The target was the Mll5951 protein from Alphaproteobacteria.

Target sequence: MIETLESNHPSAYSLTMPFARKLILHVPVSDETLLDGFVEQCLNDGVSLVAVVGPGCARVEDIIDEIVVGDGSDETRFISTTSHPDEPFEDVLNMARAWEFERGDPVEEVRL

Starting minibinder: NMTSREKNIIKYIEIFAYLKEKYGGNLEEIEKVLEELLADDSIPPPLKKIHKLILLIVRRRMQ

The predicted pose of the binder on its target:
């Protein structure tokens, strides 16, 4: 039967693997509307650090902090964030590798 | 073992509870104190991140 294959639904509804506990987020972000979902996933996955790298990173870090706070009703919402506008990437990576109690955990790079 | 996130959540809750007790829950006074602390270059950078998030919460709860 060659009657249409039932619609080309993208399989984009699949859940992603949990984030590592230490992330480097590269800026510029291609679509800033993705930041809300990114931060909620970080909170759900137990991310401890988001290090933001690249030009304009301080603004993106501020946006992330606002999303983490949300409406201010949940004091347990917390992620450590850092901004690195001009640092060599290797220095940021080494800082993330040595982060607190997650030393030895992988550092995951994210591009939105 | 406790993650750095869990440890920092505990520290953040304790700092906010201290501020609420000290200023009688007056969010406007807490906001002013946090703004002064964040402007103080003698405060270690890691503590500024915690205080920044508390300030954002305070501002949201003020309206």
């Amino acid at each position: 039967m060659i009657e249409t294959l039932e619609s080309n639904h993208p399989s984009a509804y699949s859940l992603t693997m949990p984030f590592a506990r230490k992330l480097i987020l590269h800026v510029p972000v291609s679509d800033e509307t993705l930041l809300d979902g990114f931060v909620e996933q970080c909170l759900n996955d137990g991310v401890s650090l988001v290090a933001v790298v690249g030009p304009g990173c301080a603004r993106v870090e501020d946006i992330i902090d606002e999303i983490v706070v949300g409406d201010g009703s949940d004091e347990t919402r917390f992620i450590s964030t850092t901004s690195h506008p001009d640092e060599p990437f290797e220095d940021v990576l080494n800082m993330a590798r040595a982060w607190e109690f997650e030393r030895g955990d992988p550092v995951e790079e994210v591009r939105l | 073992n406790m993650t750095s996130r869990e440890k920092n959540i505990i520290k953040y809750i304790e700092i906010f509870a201290y501020l609420k007790e000290k200023y009688g829950g007056n969010l406007e006074e807490i906001e002013k104190v946090l703004e002064e602390l964040l402007a103080d270059d003698s405060i270690p950078p890691p503590l500024k991140k915690i205080h920044k998030l508390i300030l954002l919460i305070v501002r949201r709860r003020m309206q």

Every structure and binding outcome here came from computation, and none was measured.

## Candidate 1: V33T

For V33T, the predicted call was no difference. Binder position 33, in helix 2, had no lasting contact with the target as either valine or the more polar threonine. The parent sequence kept valine.

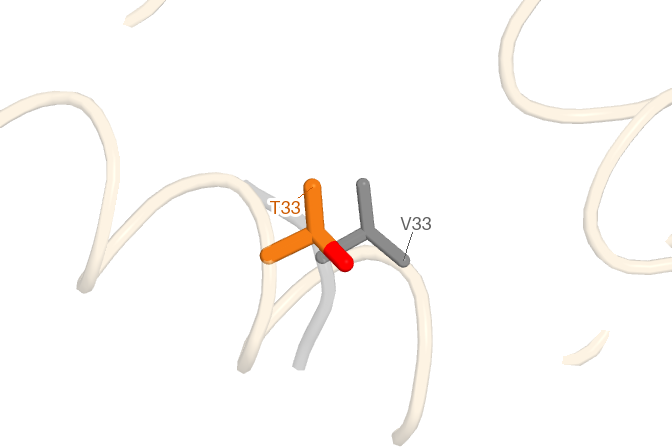
V33T, old side chain gray and new one orange, with no target residue (blue in close-ups) near enough to draw. Only one of the repeated predictions is pictured each time, with dashes for its possible hydrogen bonds; some don't hold up in repeat predictions, and the text doesn't count them.

## Candidate 2: E36A

With E36A, the binder's predicted affinity fell. Neither side chain at this helix 2 position engaged the target. Elsewhere, binder R5 lost its hydrogen bond to the backbone of target L43, but the contacts offered no direct explanation. Glutamate stayed.

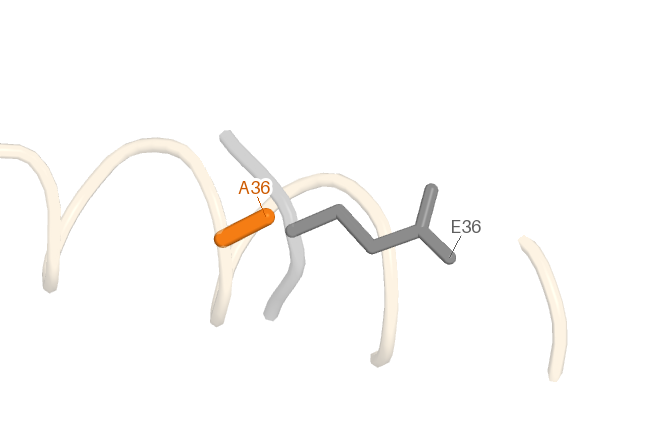
E36A, with no target residue close enough to show.

## Candidate 3: L56N

Now, when it came to L56N, modelled binding got far worse. Leucine, in binder helix 3, had rested against target D65, E66 and V69. With asparagine, the binder could not be placed reliably. A short polar side chain probably made a poor substitute for that packing, and the change was dropped.

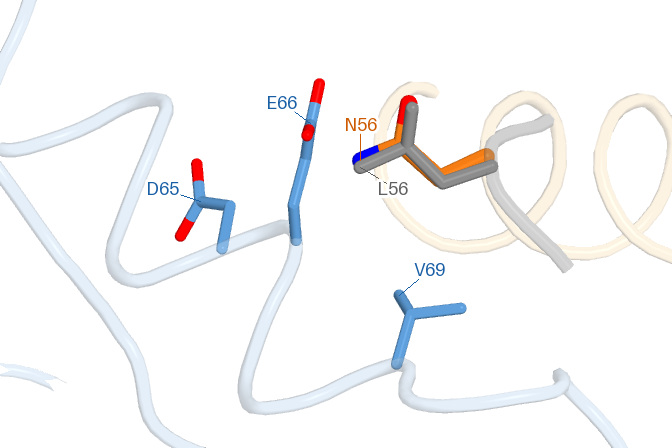
L56N beside target D65, E66 and V69.

## Candidate 4: L53S

On L53S, the computed verdict was an impaired binder. Leucine in helix 3 had touched target D65 and F78, whereas serine reached only F78, and binder L56 lost contact with target E66. Gains elsewhere apparently could not make up for the missing hydrophobic bulk. Leucine stayed.

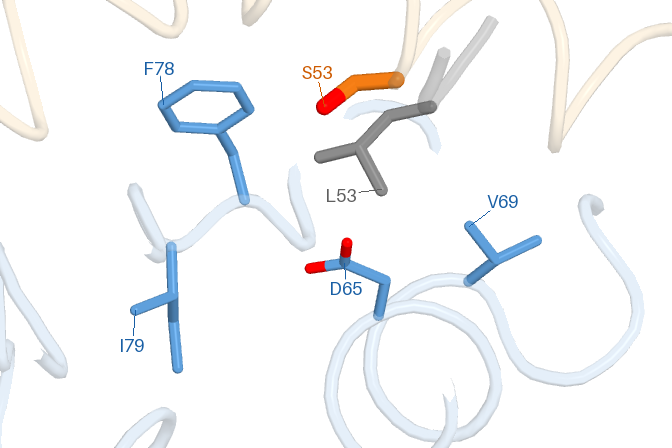
L53S with target D65, V69, F78 and I79.

## Candidate 5: Y12R

For Y12R, the predicted call was far better. Tyrosine in helix 1 had leaned on target E75 and F78. Arginine kept the F78 contact and hydrogen-bonded to the backbone of target E75 and R77, although binder F16 and K20 let go of E75. A flexible hydrogen-bond donor seemed to suit this target loop. Y12R entered the parent sequence.

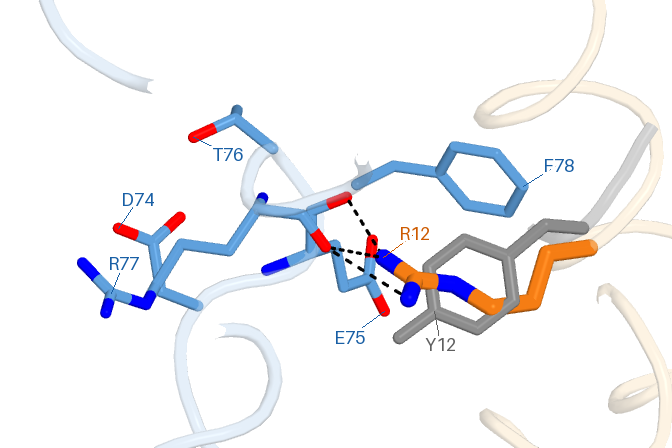
Y12R along target residues D74 to F78.

## Candidate 6: N26D

With N26D, the expected affinity stayed about where it was. This binder loop position had no steady hold on the target before or after gaining a negative charge. The change was not kept.

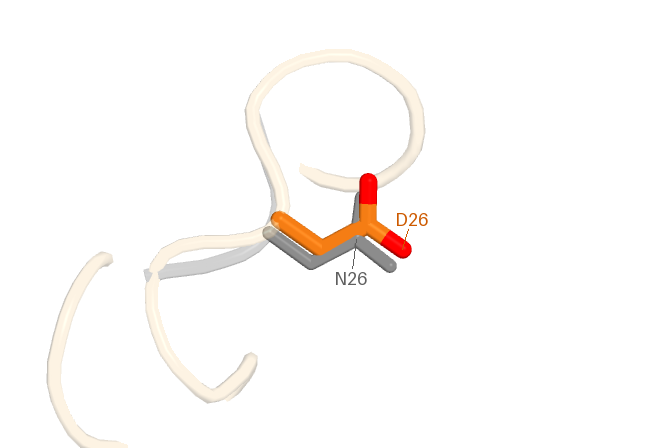
N26D, with no target residue within drawing range.

## Candidate 7: L56F

When it came to L56F, predicted binding got worse. Phenylalanine met target D65, E66 and V69, just as leucine had, so the contacts alone did not explain the decline. Perhaps the rigid ring fitted that target helix less well. Leucine remained.

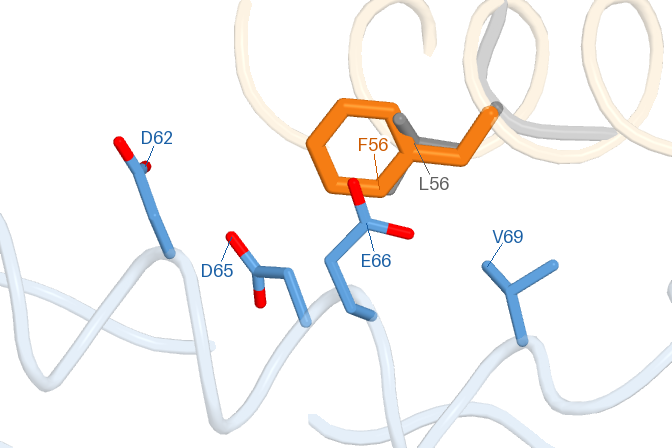
L56F facing target D62, D65, E66 and V69.

## Candidate 8: K11I

The computed verdict on K11I was an improved binder. Neither residue at this helix 1 position made steady contact with the target, and binder K52 even lost its packing against target D65. The contacts left the gain unexplained. K11I joined Y12R in the parent sequence.

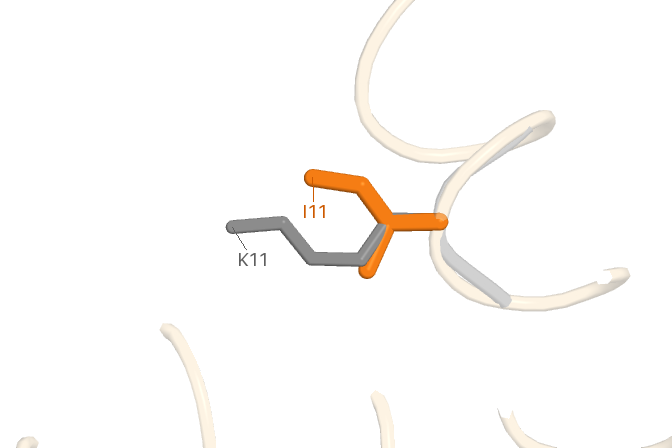
K11I, with no target residue near enough to appear.

## Candidate 9: R12Y

For R12Y, the predicted call was worse. The restored tyrosine lay against target E75 and F78 and bonded to the E75 backbone, but lacked arginine's bond to the backbone of target R77. That supported the idea that fuller hydrogen bonding along this loop mattered. Arginine was retained.

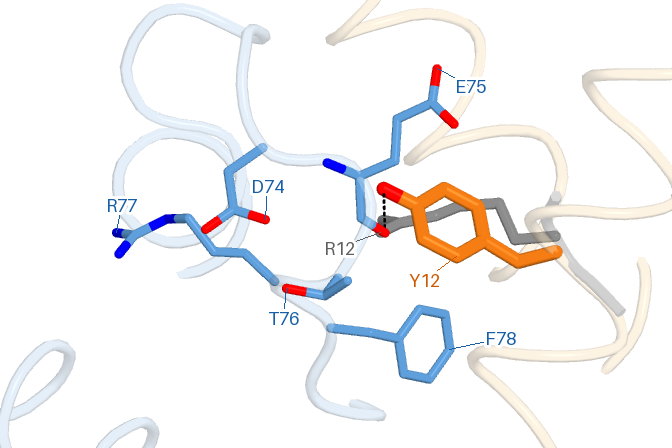
R12Y beside the target stretch from D74 to F78.

## Candidate 10: M2F/L56M

With M2F/L56M, modelled affinity fell sharply. Near the binder's N-terminus, F2 settled against target F101, which methionine had only grazed. M56 kept leucine's partners, target D65, E66 and V69, but binder L53 lost target V69, and binder R60 lost its bond to the target's E66 backbone. Disturbed helix 3 packing was a plausible cause, though neither change was tested alone. Both were discarded.

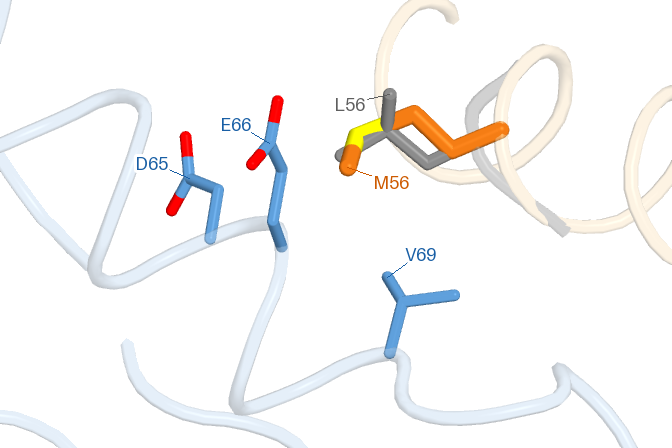
L56M against target D65, E66 and V69.

## Candidate 11: L56A

Now, as for L56A, predicted binding got far worse. Alanine still touched target V69 but no longer reached D65 or E66, and binder L53 also came away from V69. Being nonpolar was apparently not enough without leucine's reach. The parent sequence stood.

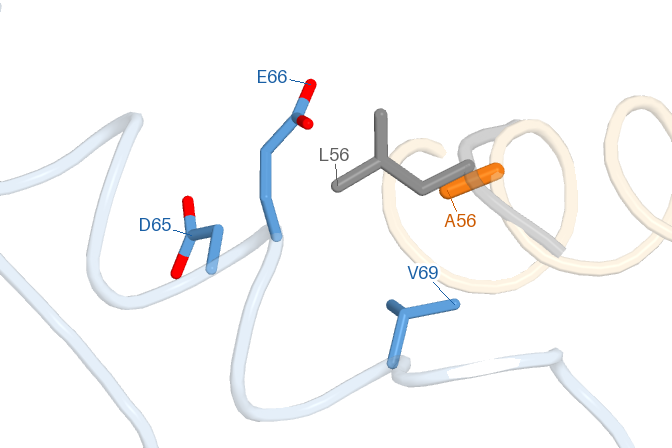
L56A near target D65, E66 and V69.

## Candidate 12: S4R/L53V

On S4R/L53V, the computed verdict was a severely impaired binder. Serine in helix 1 had hydrogen-bonded with target E100, E102 and the F101 backbone, while arginine merely rested on E100. Leucine at binder position 53 had covered target D65, V69 and F78, while valine only brushed V69. Either loss could have mattered, and neither change was kept.

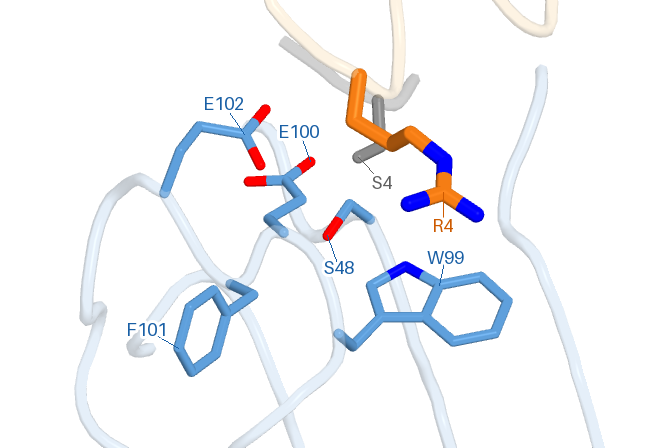
S4R among target S48 and W99 to E102.

## Candidate 13: R60K

For R60K, the predicted call was no difference. Lysine in helix 3 preserved the salt bridge to target E66 and the contact with D71, but gave up arginine's bonds to the target backbone at E66 and G70. A long, positive side chain seemed sufficient. The parent sequence kept arginine.

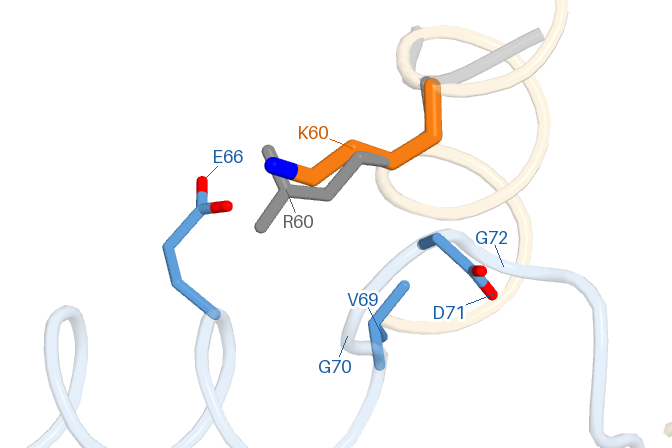
R60K with target E66 and V69 to G72.

## Candidate 14: K49T/K52Q

With K49T/K52Q, the expected affinity hardly moved. In helix 3, K49 had formed salt bridges with target E61 and D65 and bonded to T81, and K52 had paired with target D62 and D65. Neither replacement held a steady contact. However, the binder also sat differently, so this was weak evidence that those charges were dispensable in the original arrangement. The pair was not carried forward.

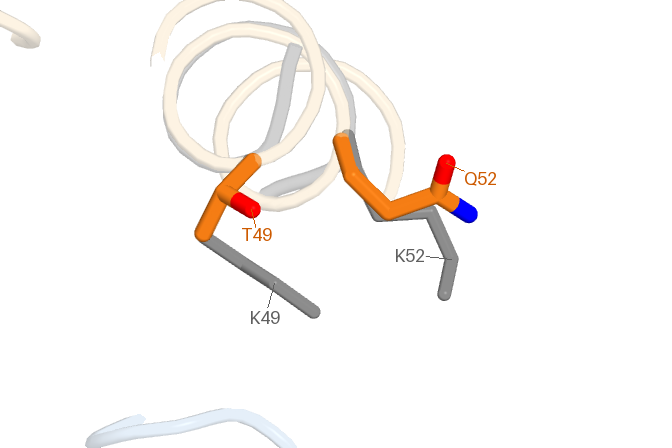
K49T/K52Q, with the old binder overlaid on the new pose and no target residue close enough to draw.

## Candidate 15: R12Q/K49H

When it came to R12Q/K49H, modelled binding got better. Glutamine lost arginine's contact with target F78 but kept the bonds to the E75 and R77 backbone, suggesting that these needed no positive charge. Histidine gave up lysine's salt bridges, hydrogen-bonded to target D65 and T81, and nestled against D65, S80 and T81. Neither change could be credited alone, and both entered the parent sequence.

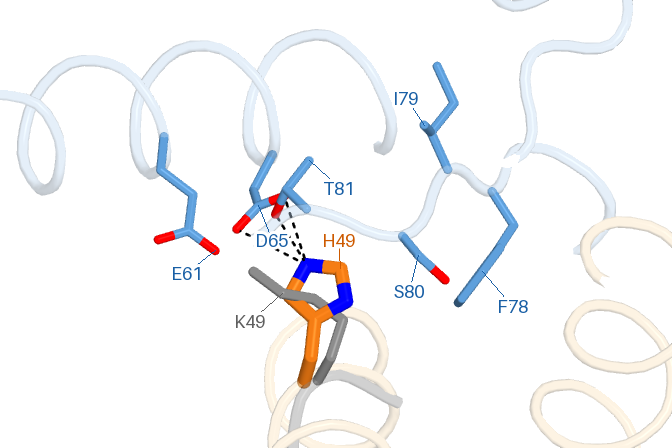
K49H with target E61, D65 and F78 to T81.

## Candidate 16: N8E/R61K

The computed verdict on N8E/R61K was an impaired binder. Position 8 in helix 1 still touched target F78, though it now brought negative charge toward an acidic surface. In helix 3, lysine lost arginine's salt bridge to target E75 and its bond to the G72 backbone, scarcely reaching G72 at all. Either change might have been responsible, and both were dropped.

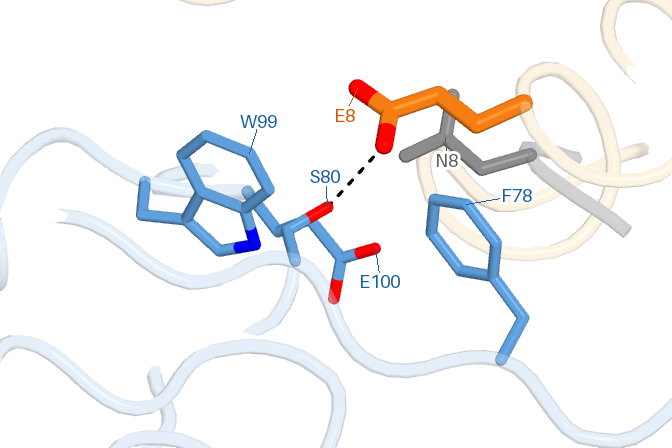
N8E near target F78, S80, W99 and E100.

## Candidate 17: M2L/R5L

For M2L/R5L, the predicted call was no difference. Binder position 2 lost its faint contact with target F101. In helix 1, L5 lacked arginine's bond to the target's F78 backbone, but lay against target S48 and F78 and bonded through its own backbone to target E100. Binder T3 also gained a hydrogen bond to target R21. Gains and losses may have cancelled, and the parent sequence stood.

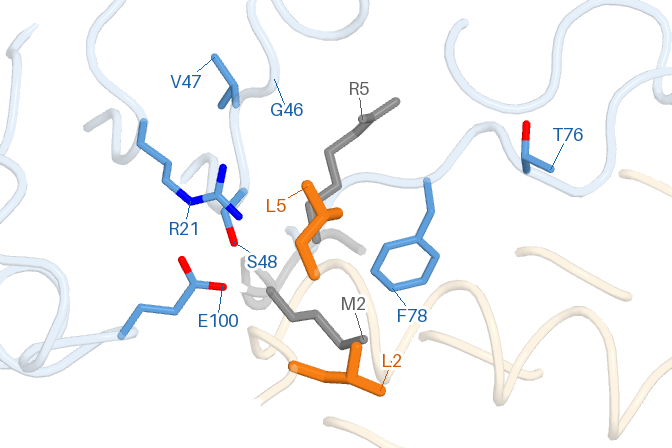
M2L/R5L with target R21, G46, S48, T76, F78 and E100.

## What the predictions favored

The best design was candidate 15, carrying K11I/Y12Q/K49H relative to the start. It was predicted to bind far better than the starting binder, through a confidently modelled interface.

Final sequence: NMTSREKNIIIQIEIFAYLKEKYGGNLEEIEKVLEELLADDSIPPPLKHIHKLILLIVRRRMQ

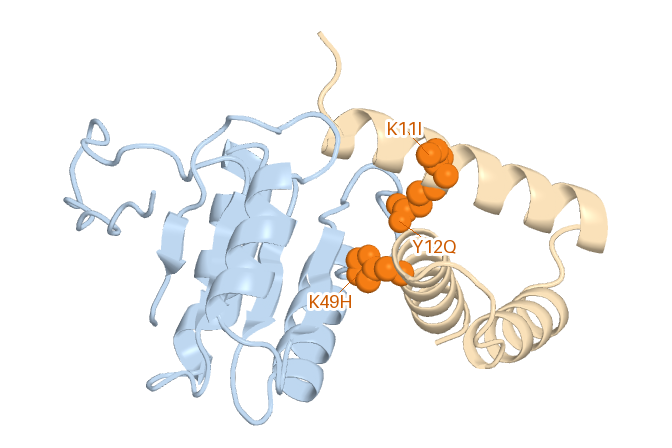
The final complex, target pale blue and binder pale orange, with side chains that differ from the start as orange spheres.

The predictions favored a binder that laid helices 1 and 3 across a largely acidic surface, with I9, I50, L53, L56 and I57 gathered around target V69 and F78. Leucine was preferred at binder positions 53 and 56. Serine at 53, or a smaller, polar or aromatic residue at 56, weakened predicted binding, and paired changes containing V53 or M56 also fared badly.

Around that core, the models favored a flexible donor, arginine or glutamine, at binder position 12 for the backbone of target E75 and R77. Histidine at binder position 49, facing target D65 and T81, was favored together with Q12. Isoleucine at 11 helped for reasons the contacts did not reveal.

At the edges, the predictions accepted arginine or lysine at binder position 60, and leucine at 5 alongside M2L. More tentatively, because the evidence came from paired changes, they favored keeping the binder's small, hydrogen-bonding S4 beside target W99 to E102, keeping its R61 for target G72 and E75, and avoiding an acidic residue at binder position 8.